# Designing a minibinder against the alpha-glucosidase SusB

Target, SusB from Sphingobacteriaceae (possibly a single domain): MHTTLVKQLALYVTMYSPLQMAADLPENYEAHQDAFQFIKDVGVDWDDTKILEAEPGDYITIARKEKGKANWFIGAITDENSRQSLISLSFLDKGKKYATIIYKDGKDADWKTNPEAYTIEKRIVTSSSTLKLNLAKGGGAAISLIPVR

Starting binder, 93 residues: GRHVRVIVMYNKKTGLYNIVVKVSGEELEELEVDYDPDNGDEKKLKKALKKFLKKKFPDLSDNEVKQIIKMVVKLLKIKGYTFLVAEFELKKN

Predicted complex (target, then binder):
């Protein structure tokens, strides 16, 4: 598989019809339970889709709103080239704060040499926020955005 | 029909499975079961899954519940994995 672990998470947002994902070895799931939480959280159906960045064949960043809820999810993926993305969150509802979990490729992540390196960042964002994402070669970013009460 | 994600997870430390079900528009629900895919009582498992699904997703029809149970059982029979995911759309009839 020519992807980092985080790109595989992002595919649950960017793909139109997600497929079965298998953890081939027990240590993959057990060692990465925090990252696999995204697969539990991400929506299964969508009310809205925003294409935030795209270059066919190179990269795409998509935000999708979970059907029947106010939750948003962002998936960003790149090809064999690493990439920086600067993402405006202006599509979010004004006046709301979102509890945000960002699943990122780790510093030295690479689909070939270091595919399971990742970090997880939590922060509060609003429609005025901007995110800077660093995508590894063959990498991605996966983001959940849940409204705070 | 409604979109569904089923996740079957095996915890090697406890020997237990967690069955996760997310139905479009609903909250994620999870059931822990003590089941052996090779030697376990599949009928007992299906009864437990039916009870769980009807309680957590009361708007699902009997046929829709049966479709989810069929997928859970299918995933449990796939050997060599501790985390399996299936996404599908429920058929009306």
């Amino acid at each position: 598989m020519h992807t980092t672990l985080v790109k595989q998470l992002a595919l649950y947002v960017t793909m139109y019809s997600p497929l079965q994902m298998a953890a081939d070895l027990p240590e993959n799931y057990e060692a990465h339970q925090d990252a696999f939480q995204f697969i539990k959280d991400v929506g299964v159906d969508w009310d809205d889709t925003k294409i935030l960045e795209a270059e066919p064949g190179d990269y795409i960043t998509i935000a999708r709103k979970e059907k029947g809820k106010a939750n948003w999810f962002i998936g960003a993926i790149t090809d064999e080239n690493s990439r920086q993305s600067l993402i405006s969150l202006s599509f979010l509802d004004k006046g709301k704060k979102y509890a945000t979990i960002i699943y990122k490729d780790g510093k030295d992540a690479d689909w070939k040499t270091n595919p399971e390196a990742y970090t997880i960042e939590k922060r509060i964002v609003t429609s005025s926020s901007t995110l800077k994402l660093n995508l590894a070669k063959g990498g991605g970013a996966a983001i959940s955005l849940i409204p705070v009460r | 029909g409604r979109h569904v994600r089923v996740i079957v997870m095996y915890n090697k430390k406890t020997g237990l499975y967690n069955i996760v079900v997310k139905v479009s528009g609903e909250e994620l629900e999870e059931l822990e079961v003590d089941y052996d895919p090779d030697n376990g009582d599949e009928k007992k498992l299906k009864k437990a899954l039916k009870k769980f699904l009807k309680k957590k997703f009361p708007d699902l029809s009997d046929n829709e519940v049966k479709q989810i149970i069929k997928m859970v059982v299918k995933l449990l029979k796939i050997k060599g994995y501790t985390f399996l995911v299936a996404e599908f759309e429920l058929k009306k009839n």

The binder's strands lie against a site with a greasy helical patch (Tyr29, Phe36, Ile39), neighbouring Lys40, a loop from Val42 to Asp45, and the charged Glu66 and Lys69. All structures and binding changes here are computed, not measured in a laboratory. Each mutant is compared with the parent, the best design so far.

## V4A and Y81Q

Problem: Binder Val4 grazes target Val44, and binder Tyr81 rests against target Ala22, Ala23 and Asp24. Do V4A and Y81Q cost any predicted binding?

Solution: No, predicted binding holds, but without a gain the parent stays. Ala4 still grazes Val44, and Gln81 hydrogen-bonds to the Ala23 backbone, perhaps compensating for the lost ring.

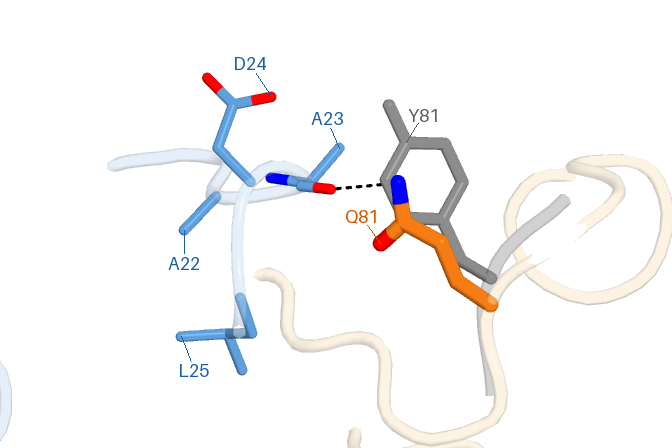
Y81Q near target Ala22, Ala23 and Asp24, with the old side chain gray, the new one orange and target residues blue. Here and below, any dashes link polar atoms that lie close in one sampled model; some don't hold up in repeat predictions, and the text doesn't count them.

## M9E and V85L

Problem: Binder Met9 touches target Tyr29 and Lys40, while binder Val85 shares a backbone hydrogen bond with target Met21. Is modelled binding diminished by M9E with V85L?

Solution: No, it is about the same, and the parent stays. Glu9 hydrogen-bonds to Tyr29 and forms a salt bridge with Lys40. Leu85 gives up Met21 for target Tyr12. Gains and losses may cancel.

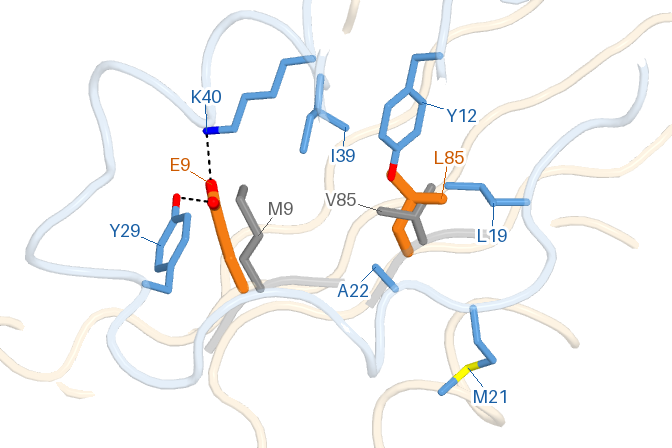
V85L and M9E with target Tyr12, Met21, Tyr29 and Lys40.

## F83I and V85S

Problem: Binder Phe83 sits against target Tyr29, Phe36 and Ile39, and its backbone bonds to target Ala23. Binder Val85 bonds to target Met21. Is the predicted effect of F83I with V85S enhancing, neutral or detrimental?

Solution: Detrimental, so both are dropped. Ile83 keeps only Phe36, and Ser85 trades Met21 for a hydrogen bond to target Tyr12. Isoleucine probably covers the greasy patch less well than a broad ring.

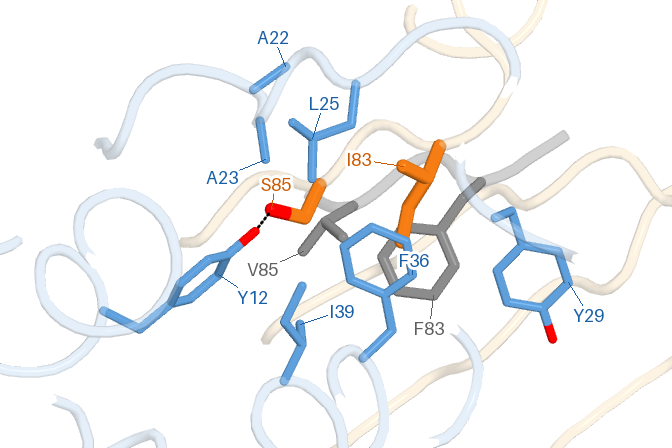
F83I and V85S with target Tyr12, Tyr29, Phe36 and Ile39.

## V85P and E87N

Problem: Binder Val85 has its backbone bond to target Met21, and binder Glu87 only brushes target Tyr12 and Pro18. Are V85P and E87N expected to raise or reduce affinity?

Solution: They are expected to raise it, and this mutant becomes the parent. Pro85, which has no backbone NH to donate, loses the Met21 bond but nestles against target Leu25 and Ile39. Asn87 makes a backbone hydrogen bond with target Gln20. The strand may be better seated, though neither replacement can be credited alone.

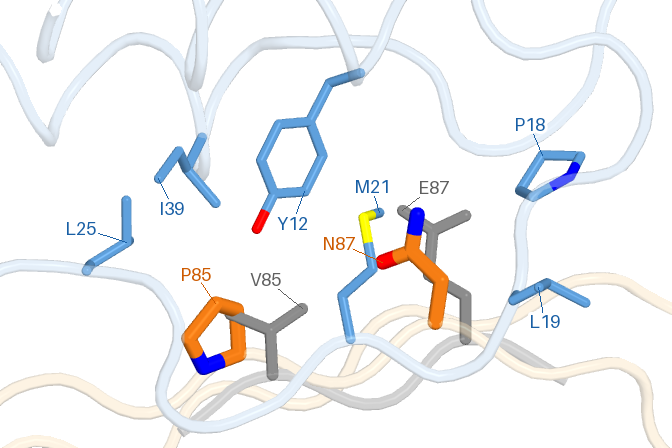
V85P and E87N with target Tyr12, Pro18, Met21, Leu25 and Ile39.

## R5A and M71Y

Problem: Binder Arg5 hydrogen-bonds to the backbone of target Ile39, Val42 and Gly43 and leans on Val42 and Val44. Binder Met71 has no lasting target contact. Do R5A and M71Y cost predicted binding?

Solution: Yes, the predicted loss is large, and the parent stays. Ala5 merely skims Val44, and Tyr71 skims target Leu19. The likely cause is losing arginine's guanidinium group, which suits a cluster of backbone carbonyls.

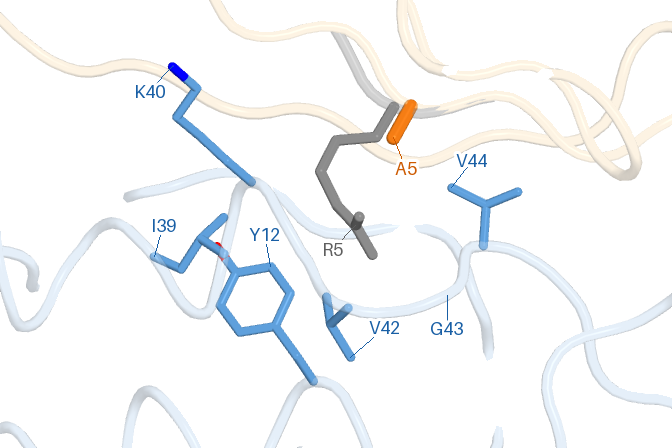
R5A with target Ile39, Val42, Gly43 and Val44.

## K22E and Y81L

Problem: Binder Lys22 forms a salt bridge with target Glu66, bonds to the Asp41 backbone, touches Val44 and lies near the like-charged Lys69. Binder Tyr81 now touches target Ala23 and Glu27. Is computed binding diminished by K22E with Y81L?

Solution: Yes, greatly, so neither is kept. Glu22 retains only Val44, and Leu81 shifts to target Pro26. Reversing the charge beside Glu66 plausibly turns attraction into repulsion.

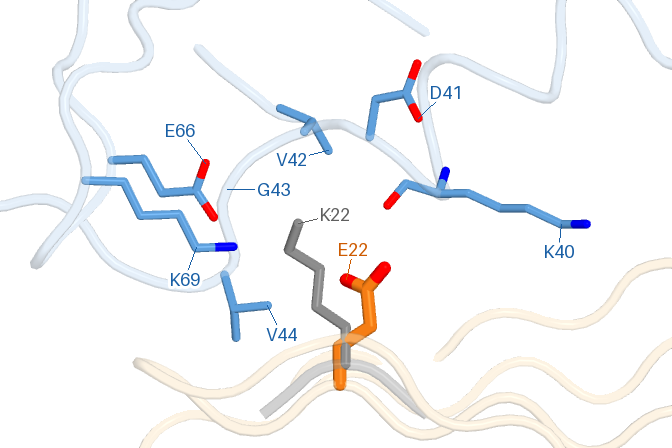
K22E with target Asp41, Val44, Glu66 and Lys69.

## M9F and L75M

Problem: Binder Met9 lies against target Tyr29 and Lys40, while binder Leu75 just reaches target Ala22. How would you classify the predicted effect of M9F with L75M?

Solution: Neutral, and the parent stays. Phe9 keeps the same partners, and Met75 has no stable contact. Binder Glu30 loses its salt bridge to Lys40 with no evident net cost. Position 9 seems tolerant, having accepted both an acid and a ring.

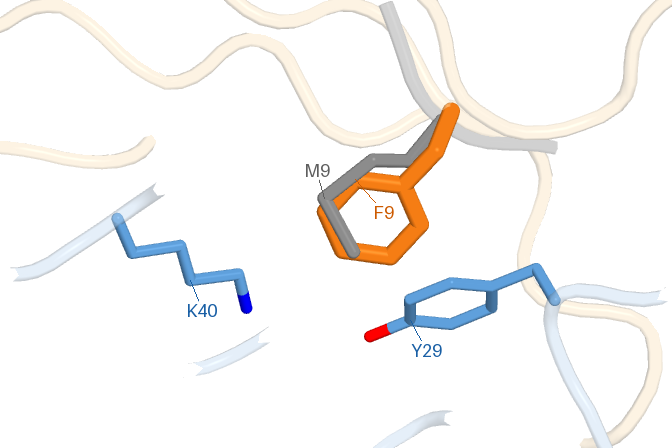
M9F with target Tyr29 and Lys40.

## E26P and E30F

Problem: Binder Glu26 hydrogen-bonds through its backbone to target Lys69, and binder Glu30 pairs with target Lys40. Should E26P with E30F be expected to raise or reduce affinity?

Solution: A sharp reduction is expected, and both are discarded. Pro26 hardly reaches Lys69, and Phe30 finds no lasting partner. Proline may distort the loop, and removing acids may weaken attraction to the target's lysines.

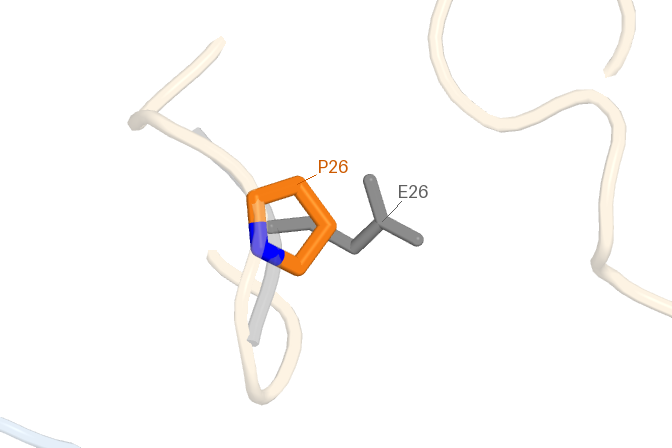
E26P, with no target residue close enough to be drawn.

## R5H and E26M

Problem: Binder Arg5 bonds to the backbone of target Ile39, Val42 and Gly43, and binder Glu26 uses its backbone to hold target Lys69. Do R5H and E26M cost modelled binding?

Solution: Yes, a great deal in the model, so the parent stays. Met26 preserves the Lys69 bond. His5 touches target Tyr12, Ile39 and Val44 but makes none of arginine's hydrogen bonds, suggesting that packing cannot replace them.

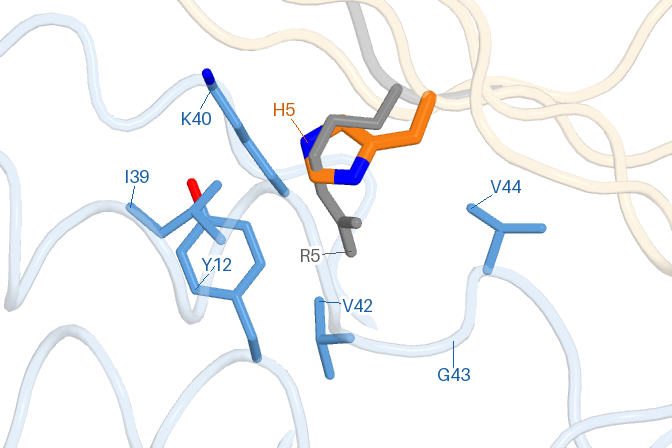
R5H with target Tyr12, Ile39, Val42, Gly43 and Val44.

## E30D and N87L

Problem: Binder Glu30 pairs with target Lys40, and binder Asn87 shares a backbone bond with target Gln20. Is predicted binding diminished by E30D with N87L?

Solution: Yes, it is diminished, and neither is kept. The shorter Asp30 falls out of contact, while Leu87 swaps Gln20 for target Pro18 and Val44. Binder Arg5 also loses its bond to target Ile39. Since the Lys40 salt bridge was lost harmlessly before, these other changes may matter more.

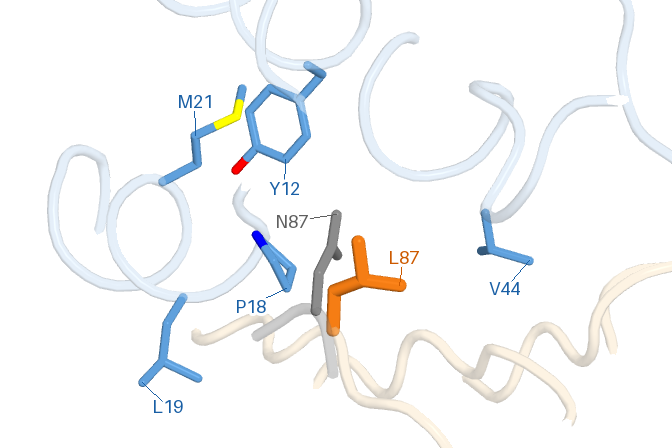
N87L with target Tyr12, Pro18 and Val44.

## K22H and F83M

Problem: Binder Lys22 engages target Asp41, Val44 and Glu66. Binder Phe83 now covers target Leu25, Tyr29, Phe36 and Ile39. Are K22H and F83M together predicted to be enhancing, neutral or detrimental?

Solution: Detrimental, so the parent stays. His22, shorter and mostly uncharged, keeps only Val44. Met83 holds the patch except for Leu25. Either the missing salt bridge or the thinner packing could be responsible.

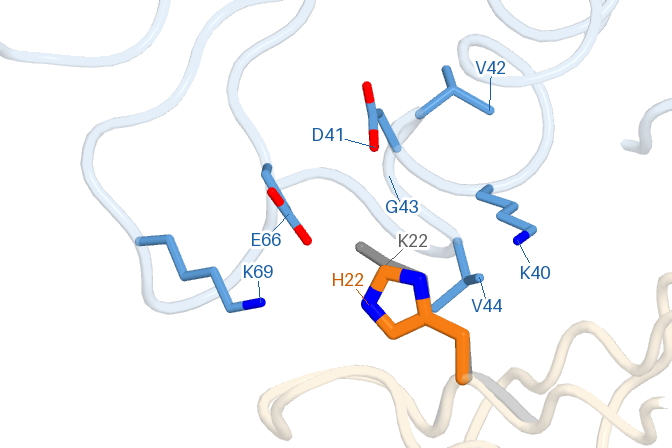
K22H with target Asp41, Val44, Glu66 and Lys69.

## S24A and L28Y

Problem: Binder Ser24 lightly brushes target Val44, Asp45 and Lys67, and binder Leu28 rests on target Lys40. Are S24A and L28Y expected to strengthen or weaken binding?

Solution: They are expected to strengthen it, and both pass into the new parent. Tyr28 stays against Lys40 and adds a hydrogen bond to target Gln37, while Ala24 remains marginal. Binder Val20 also meets Lys40, though binder Lys22 releases target Asp41. Tyrosine's combination of ring and hydroxyl is a plausible explanation, but it is not tested alone.

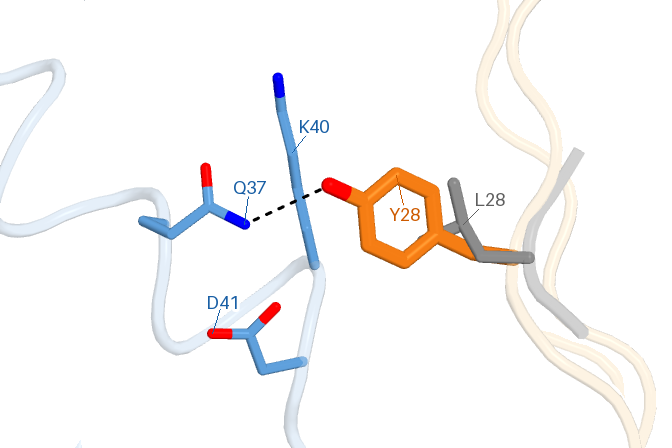
L28Y with target Gln37, Lys40 and Asp41.

## I7R and F83L

Problem: Binder Ile7 contacts target Ile39 and Lys40, and binder Phe83 covers the greasy patch. Do I7R and F83L cost predicted binding?

Solution: Yes, predicted binding falls steeply, and both are dropped. Leu83 leaves the patch and only grazes target Ala22. Arg7 keeps Ile39 but loses Lys40, whose positive charge may repel it.

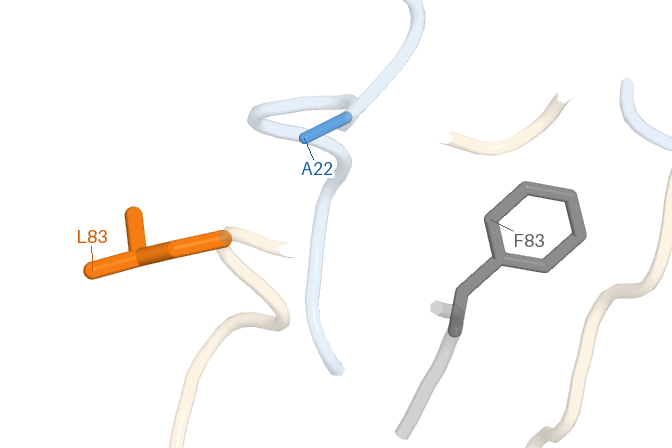
F83L near target Ala22, with the old binder laid onto the new pose.

## G25D and E26I

Problem: Binder Gly25 skims target Lys67 and Lys69, and binder Glu26 makes the backbone bond to Lys69. Is modelled binding diminished by G25D with E26I?

Solution: Yes, it is diminished, and the parent stays. Asp25 takes over the backbone bond and lies against Lys69, while Ile26 scarcely meets it. The contacts do not explain the loss, though the loop may need glycine's flexibility.

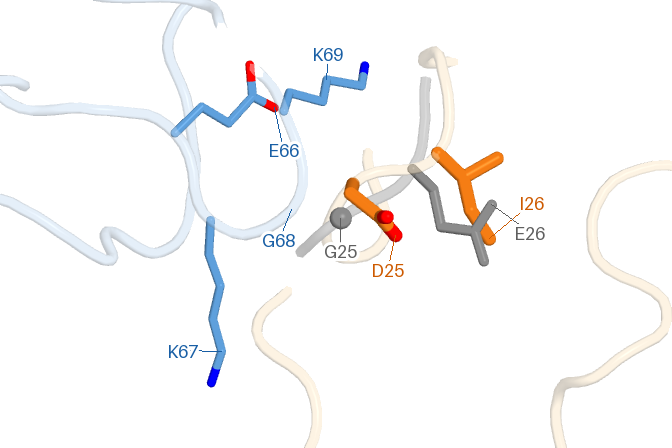
G25D and E26I with target Glu66, Lys67 and Lys69.

## E26N and Y28I

Problem: Binder Glu26 holds target Lys69, and binder Tyr28 engages target Gln37 and Lys40. How would you classify the predicted effect of E26N with Y28I?

Solution: Detrimental, so neither is kept. Asn26 preserves the backbone bond. Ile28 still touches Lys40 but cannot bond to Gln37, and binder Val20 and Glu30 lose Lys40. This fits a useful role for tyrosine, although the lost charge at 26 may contribute.

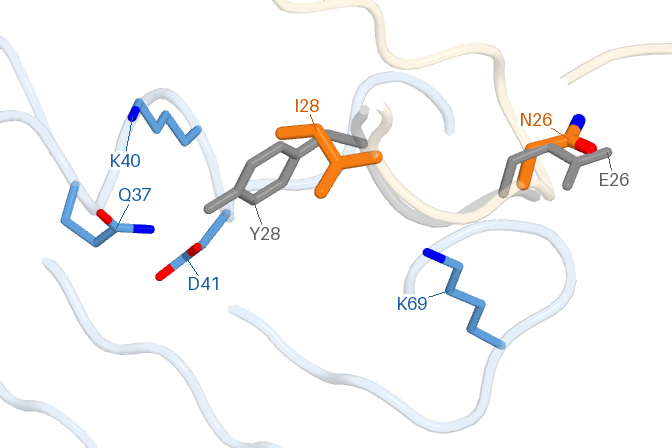
Y28I and E26N with target Gln37, Lys40 and Lys69.

## E30I and F83H

Problem: Binder Glu30 pairs with target Lys40, and binder Phe83 spans target Leu25, Tyr29, Phe36 and Ile39. Are E30I and F83H expected to raise or reduce affinity?

Solution: They are expected to reduce it greatly, and the parent stays. Ile30 touches Lys40 without a salt bridge, and His83 retains only Phe36. A smaller, polar ring probably suits this greasy surface poorly.

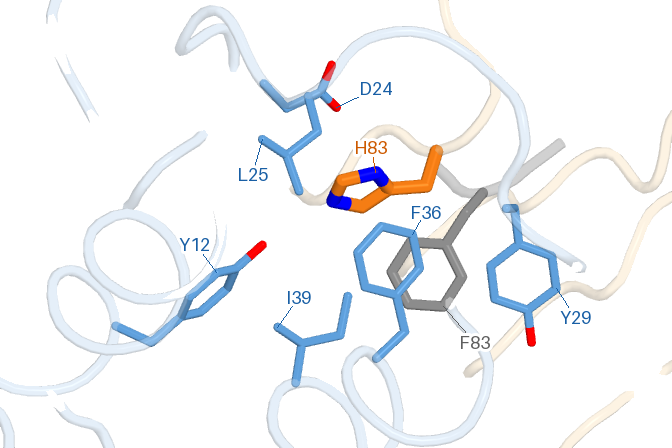
F83H with target Leu25, Tyr29, Phe36 and Ile39.

## The resulting design

The best design carries S24A, L28Y, V85P and E87N. Its modelled interface is confident, and it is predicted to bind far better than the start.

Final binder: GRHVRVIVMYNKKTGLYNIVVKVAGEEYEELEVDYDPDNGDEKKLKKALKKFLKKKFPDLSDNEVKQIIKMVVKLLKIKGYTFLPANFELKKN

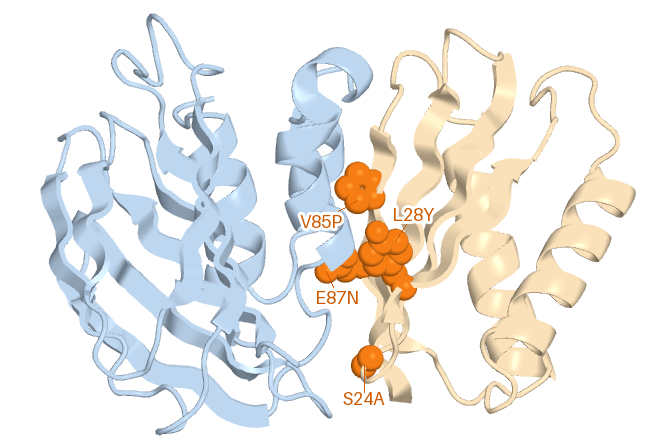
The whole final complex, with the target pale blue, the binder pale orange and side chains that differ from the start as orange spheres.

## What this target wants

Because replacements come in pairs, preferences at single positions are inferences. The predictions favor arginine at binder position 5 to bond with the backbone of target Ile39, Val42 and Gly43, phenylalanine at 83 to cover target Leu25, Tyr29, Phe36 and Ile39, and lysine at 22 to pair with target Glu66.

Around target Lys40, they favor hydrophobic Ile7, Glu30, and Tyr28 reaching to target Gln37. They also favor the binder's Gly25 and Glu26 beside target Lys69, and Pro85 together with Asn87. Binder position 9 appears more forgiving.

The predictions argue against shortening binder Arg5, removing or reversing the charge of Lys22, substituting aliphatic or polar side chains for Phe83, and altering the loop at 25 and 26.